Side-chain preferences of a nanobody modelled against YceK

The target is YceK, a helix-turn-helix transcriptional regulator, of which the sequence here may represent one domain. Its site combines helices with adjoining loops and presents acidic, basic and nonpolar side chains close together.

Target sequence: MNIKQQNKKQVLVPMLKALADETRLDIVRTLRDTPGELSCGDIGERMSIAKSTASYHFRTLREAGLISTRKDIRTKYVSLRRDVFDEYLPGFLDSL

Starting nanobody sequence: QVQLQESGGGLVQAGGSLRLSCKASGITGGLQWTTWYRQAPGKERELVALITKRGHANTVDSVKGRFTISRDNVQNTVYLEMNNLKPEDTAVYYCNAWSRRTKGDYWGQGTQVTVSS

Co-folded model of the target and the binder:
Amino acid sequence: MNIKQQNKKQVLVPMLKALADETRLDIVRTLRDTPGELSCGDIGERMSIAKSTASYHFRTLREAGLISTRKDIRTKYVSLRRDVFDEYLPGFLDSL
Amino acid sequence: QVQLQESGGGLVQAGGSLRLSCKASGITGGLQWTTWYRQAPGKERELVALITKRGHANTVDSVKGRFTISRDNVQNTVYLEMNNLKPEDTAVYYCNAWSRRTKGDYWGQGTQVTVSS
Repeated sequence: MNIKQQNKKQVLVPMLKALADETRLDIVRTLRDTPGELSCGDIGERMSIAKSTASYHFRTLREAGLISTRKDIRTKYVSLRRDVFDEYLPGFLDSL
Repeated sequence: QVQLQESGGGLVQAGGSLRLSCKASGITGGLQWTTWYRQAPGKERELVALITKRGHANTVDSVKGRFTISRDNVQNTVYLEMNNLKPEDTAVYYCNAWSRRTKGDYWGQGTQVTVSS
């Protein structure tokens, strides 16, 4: 049994659960189509969602390893973990 | 009705500069997210730079340090300042504006940029 293959199966379900939401898919599409980082405020405004709702979605994606976050002064930035998608969900980003 | 008008394209020698403008009319509340794309002959359209409503600018690595995107919300205009132009920058440049009100994308007709060696 291939250890790398078995490891992929163990993480795939949590990733798919995090992606099973139209708002989170739209967040991923937005990040996919943007060079670099976006502020959480920019994404919340584009998605027309309340700040608390946006924070929940970012947390869900971050806990699944699909986005990275960093804080600069009072602004939180998010970026897409393209390496994670390419490794565990090959072709997924292109198909969205 | 939303209309985008690009201007500022032309022929320039390598190392030269151009400033593209994308002026919007008919957008209630003004420009939101605005993106510059380019398409070289025989190639797919590619993103060059984006500026958000809040003014956060992002550029792709291939033009970082040479291209600057900025906005003037009073004039409903977004600019792409292109410096140190190279022949590989030759393309038709398109302005795309996203409108939160309509949840839709709007495209200009494009402006040609030709960089001679």

None of these binders has been made or assayed; all structures and binding effects are predictions. Numbering is sequential along each chain and follows no antibody scheme.

Initially, binder W33 in CDR1 rests against target T30, L38, D42 and R46. In CDR2, binder T52, R54 and H56 converge on target D42, while binder K53 pairs with target E45. Binder L47, N58 and V60 cover target P35, and the CDR3 residues W98 and R100 meet target R46 and S48, respectively. Each variant mutates the running best, which changes only when a variant improves on it.

1. With R54S, predicted engagement of the target is essentially unchanged. The arginine lies against target G41 and D42 and forms a salt bridge with the latter, whereas serine hydrogen-bonds to D42. Binder H56 moves its hydrogen bond from target D42 to the backbone of target E37. The salt bridge appears replaceable, and the starting design is retained.

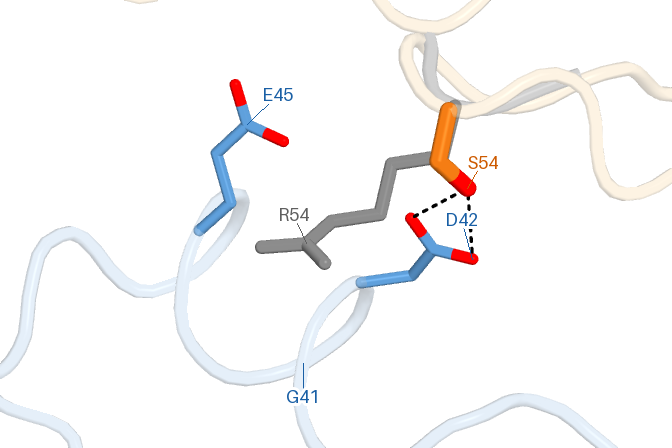
R54S beside target G41, D42 and E45, with the old side chain gray, the new one orange and target residues blue. The close-ups each come from a single predicted structure, whose polar contacts are dashed; the description keeps to bonds found in a majority of the models.

2. The mutation R54Y is predicted to stabilize binding. Tyrosine keeps the packing on target G41 and D42 and extends it to E45, which also gains packing and a salt bridge from binder R100. A broad ring may suit this helical surface better than a flexible charged chain. Y54 is carried forward.

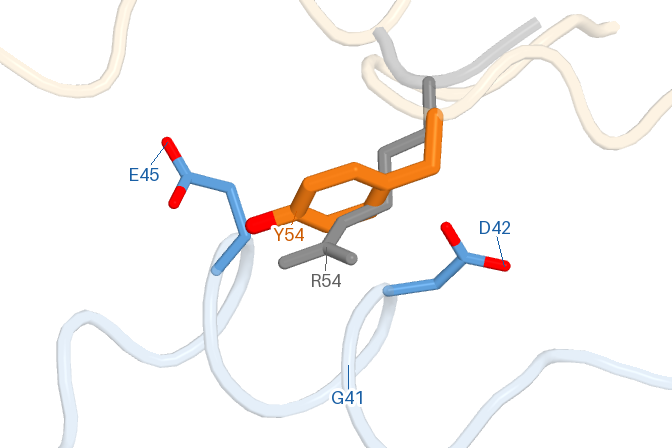
R54Y beside target G41, D42 and E45.

3. If the binder acquires L50S and K103E, the complex is expected to be far less stable. Beforehand, binder L50 rests on target T34 and binder K103 grazes target S48; the variant cannot be placed reliably. Lost nonpolar packing or added negative charge near an acidic site could be responsible.

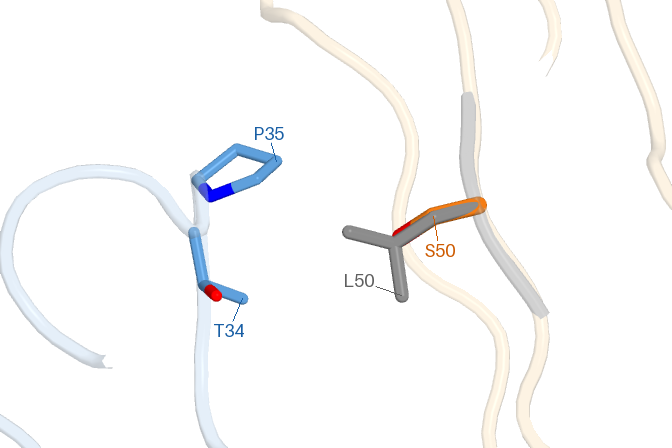
L50S laid onto the earlier design's pose, with target T34 and P35.

4. If tested, R100I is expected to fall behind the running best. Arginine forms a salt bridge with target E45 and a hydrogen bond with target S48. An isoleucine side chain can supply neither, a plausible explanation although the variant's binding geometry is uncertain.

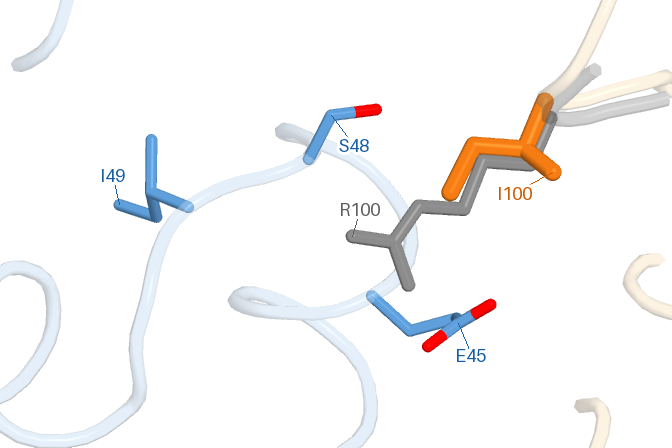
R100I beside target E45, S48 and I49.

5. With R100N, predicted engagement intensifies. Asparagine gives up the salt bridge but hydrogen-bonds to target S48 and the backbone of target E45. Together with the isoleucine result, this suggests that well-placed polar groups matter more here than charge. N100 joins the running best.

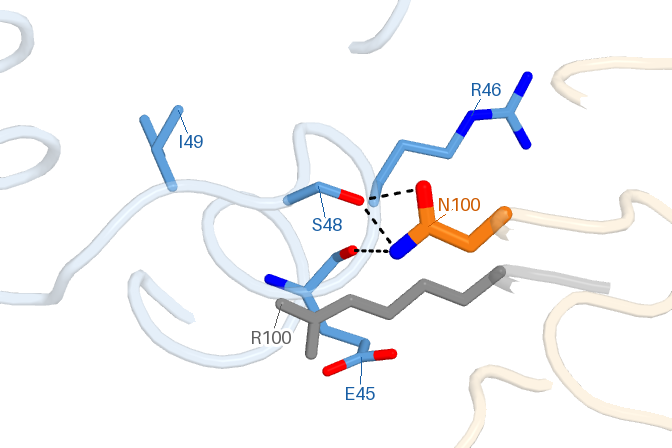
R100N beside target E45, R46, S48 and I49.

6. The reversion Y54R is computed to destabilize binding. Arginine still covers target G41 and D42 but lacks the ring's packing on E45, and binder L50 loses its contact with target T34. The preference for tyrosine thus persists alongside binder N100.

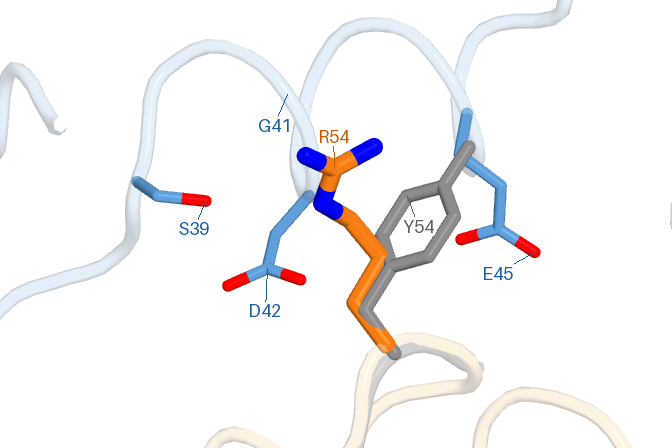
Y54R beside target S39, G41, D42 and E45.

7. Given L50I, the modelled complex is less stable. Leucine contacts target T34, while isoleucine reaches both T34 and P35, so the contacts do not explain the decline. Branching nearer the backbone may fit this position less well.

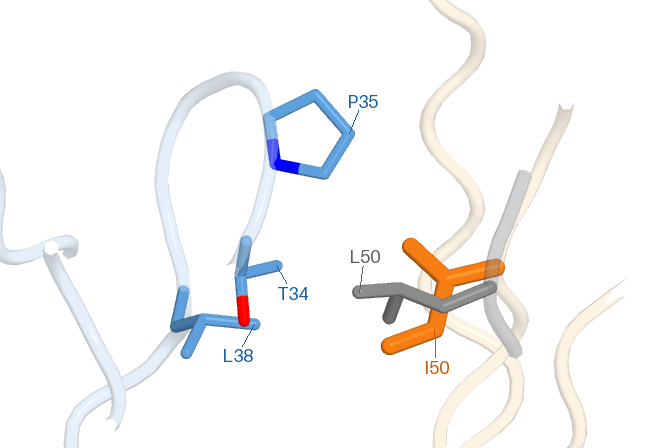
L50I beside target T34, P35 and L38.

8. A variant combining Y54R and K103R is predicted to trail the running best. Binder R54 gains a hydrogen bond to the backbone of target G41 but loses packing on target E45. At binder position 103, a hydrogen bond to target S48 gives way to glancing contact with target D26 and M47. Because Y54R is unfavorable alone, the result says little about K103R.

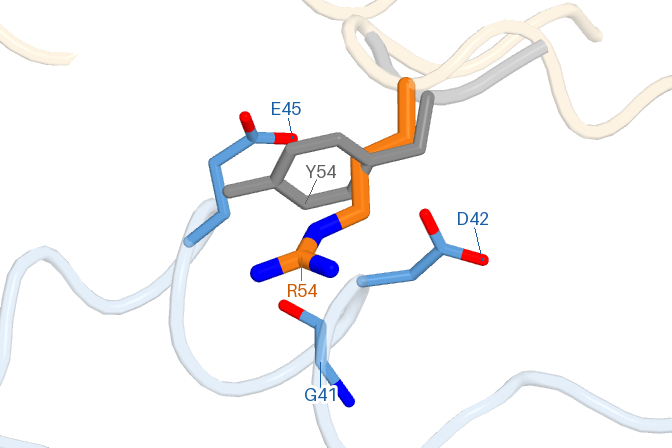
Y54R beside target G41, D42 and E45.

9. With Y54V and N58R, predicted engagement wanes sharply, and no dependable bound arrangement emerges. Valine is probably too short to span target G41, D42 and E45 as tyrosine does, and arginine may crowd target T34 and P35, where asparagine sits. Their separate effects are unresolved.

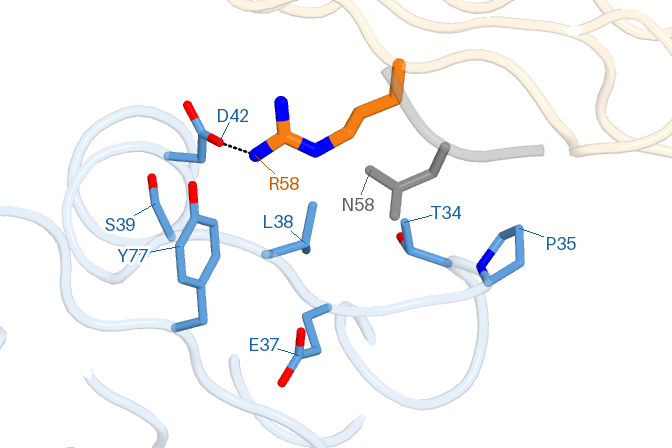
N58R beside target T34, P35, E37, L38, S39, D42 and Y77.

10. The pair L50F and T52V is predicted to be strongly destabilizing. The binder's placement becomes uncertain, leaving only the earlier contacts as a guide. Valine lacks the hydroxyl that lets threonine hydrogen-bond to target D42, and phenylalanine adds bulk where leucine meets target T34. Either could contribute.

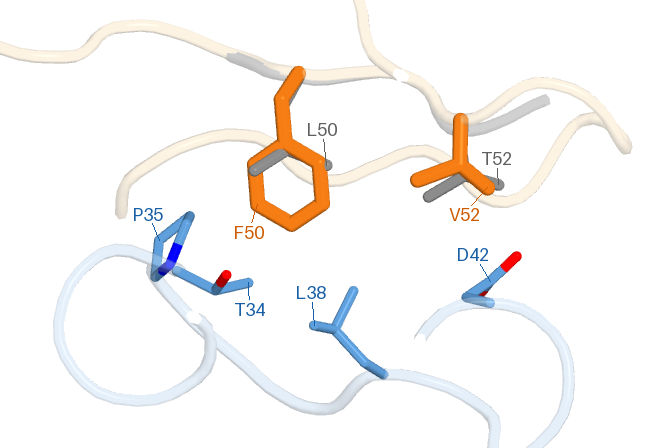
L50F and T52V laid onto the earlier design's pose, with target T34, P35, L38 and D42.

11. Should the binder acquire Y54K, the complex is expected to be much less stable. Packing across target G41, D42 and E45 shrinks to a marginal touch on E45, although binder W33 gains a hydrogen bond to that glutamate. Positive charge seems a poor substitute for the ring, even beside acidic residues.

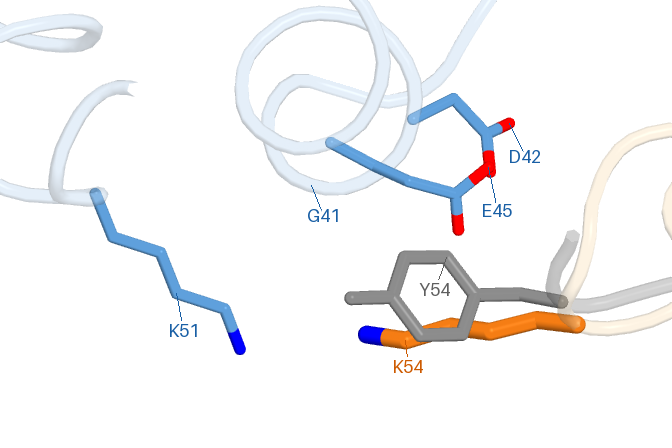
Y54K beside target G41, D42, E45 and K51.

12. In a test, K53S is expected to finish behind the running best. Serine hydrogen-bonds to target E45, whereas lysine lies against it. The new bond apparently does not compensate for losing a long, positively charged side chain.

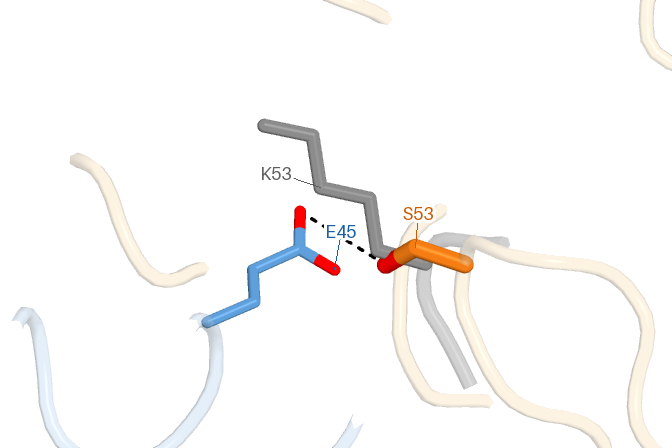
K53S beside target E45.

13. With N58G and N100R, modelled engagement falls steeply, and the variant has no well-defined position on the target. Glycine removes the side chain that meets target T34 and P35, while arginine replaces the asparagine bonded to target S48 and the E45 backbone. Undoing R100N probably costs something, but the share due to N58G is unknown.

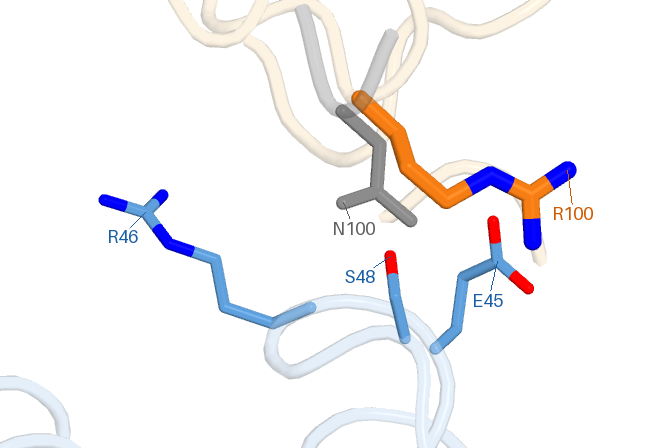
N100R laid onto the earlier design's pose, with target E45, R46 and S48.

14. The computed effect of W98Q is destabilizing. Glutamine replaces packing on target R46 with a hydrogen bond, and binder W33 loses contact with target T30. The flat indole likely offers the arginine a better surface than a small amide does.

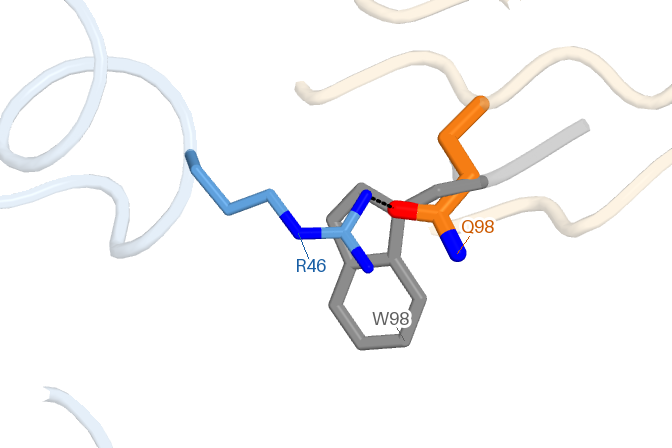
W98Q beside target R46.

15. Once the binder acquires Q32S and K103R, the predicted complex is more stable. Binder S32 hydrogen-bonds to target E45, which glutamine only brushes, and binder W33 gains a hydrogen bond to the backbone of target D42. Binder R103 trades lysine's bond to target S48 for faint contact with target M47 and S48. The contacts point toward Q32S, but neither mutation is examined alone. Both are kept.

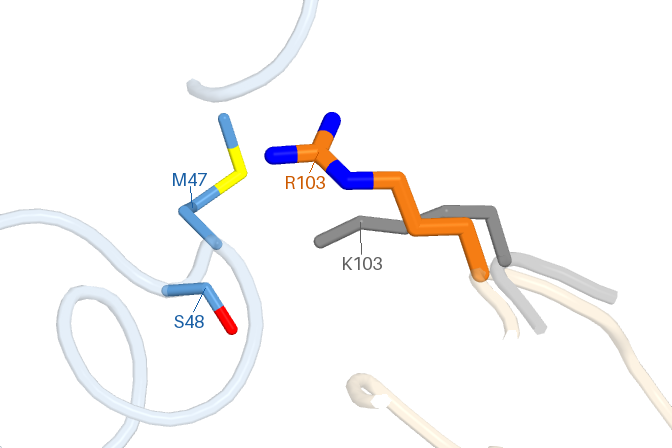
K103R beside target M47 and S48.

16. A variant carrying K53R and S99D is expected to come out ahead of the running best. Binder R53 adds a salt bridge to the existing packing on target E45, while binder position 99 makes no lasting contact before or after. Binder N100 now packs against target R46 and S48, and binder R103 forms a salt bridge with target D26, though binder N58 loses packing on target P35. Better charge pairing or an indirect effect on CDR3 may underlie the gain, and both mutations are carried forward.

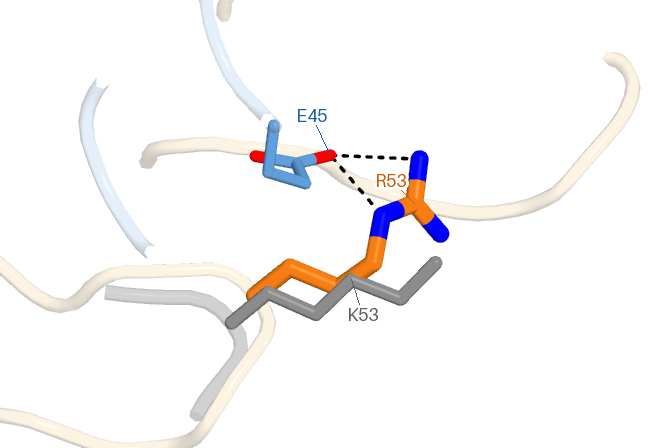
K53R beside target E45.

17. With R103L, predicted engagement weakens greatly. Arginine pairs with target D26, lies against target M47 and hydrogen-bonds to its backbone. Leucine instead meets target R62, T69 and K76 in a shifted pose, in which binder N58 loses its bond to the target P35 backbone and binder N100 its packing on target S48. The arginine may help fix the binder's orientation.

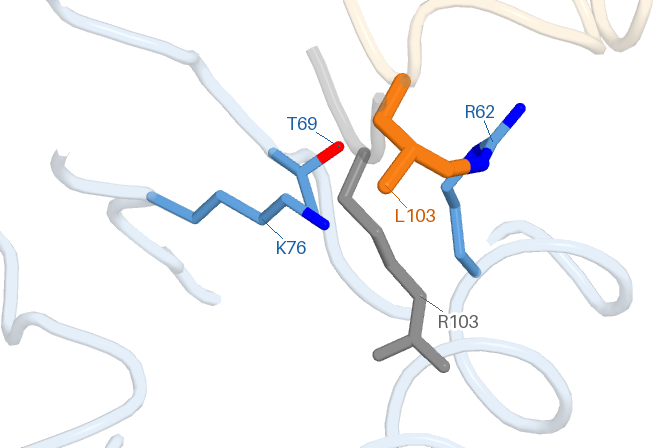
R103L with the old binder laid onto the new pose, beside target R62, T69 and K76.

18. The mutation R103I is computed to be severely destabilizing. Isoleucine merely skims target S48, abandoning target D26 and M47. Binder N58 exchanges its hydrogen bond to target P35 for packing, and binder N100 no longer packs against target R46 or S48. As with leucine, a nonpolar side chain seems unable to replace arginine's reach and charge.

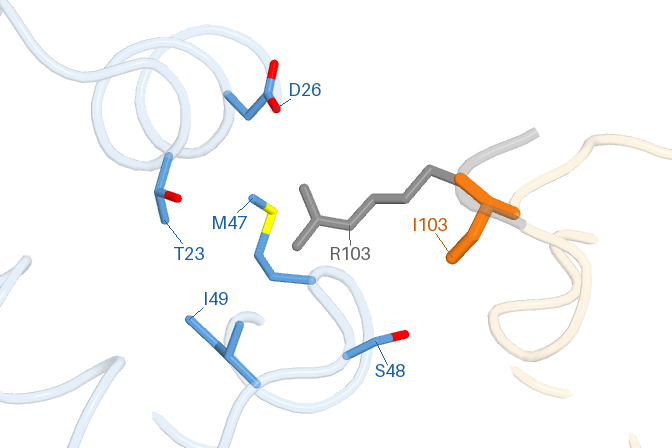
R103I beside target T23, D26, M47, S48 and I49.

19. Given N58V and W98L, the modelled complex is far less stable. Valine rests on target P35 but lacks asparagine's hydrogen bonds to the P35 and E37 backbone. Leucine scarcely reaches target R46, which tryptophan both covers and hydrogen-bonds through the backbone. New hydrogen bonds form to target E45, but its salt bridge with binder R53 disappears, as does the packing of binder Y54 on target D42. Neither mutation can be blamed alone.

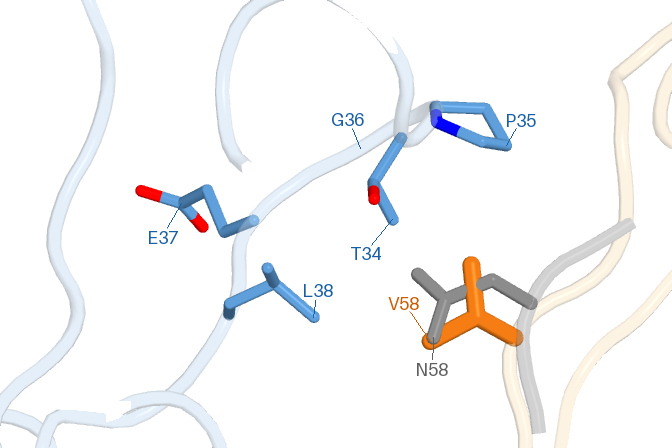
N58V beside target T34, P35, G36, E37 and L38.

The overall best is variant 16, which carries Q32S, K53R, R54Y, S99D, R100N and K103R and is predicted to bind far better than the starting design, with a confidently modelled interface.

Final nanobody sequence: QVQLQESGGGLVQAGGSLRLSCKASGITGGLSWTTWYRQAPGKERELVALITRYGHANTVDSVKGRFTISRDNVQNTVYLEMNNLKPEDTAVYYCNAWDNRTRGDYWGQGTQVTVSS

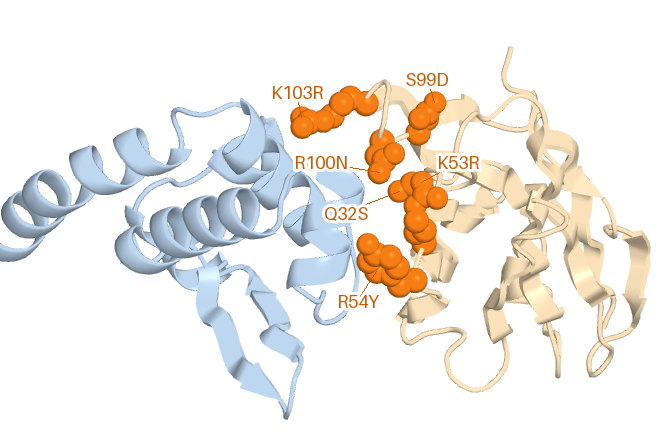
The whole final complex, with the target pale blue, the binder pale orange and side chains that differ from the start as orange spheres.

Against this target, the predictions favor aromatic packing surrounded by specific polar contacts. Binder Y54 spans target G41, D42 and E45, and binder W98 covers target R46. Compact polar side chains suit binder positions 32 and 100 near target E45, and apparently position 58 along the target's P35 to E37 backbone. Arginines at binder positions 53 and 103 reach target E45 and D26, respectively. Binder W33, T52 and H56 around target D42, and binder L47 and V60 on target P35, complete the interface, although none is varied alone.

The predictions disfavor replacing the rings at binder positions 54 and 98, putting aliphatic side chains at 100 or 103, shortening 53 to serine, or exchanging the leucine at 50. Positive charge appears useful only at particular positions, since tyrosine at 54 and asparagine at 100 are both favored over arginines that can form salt bridges.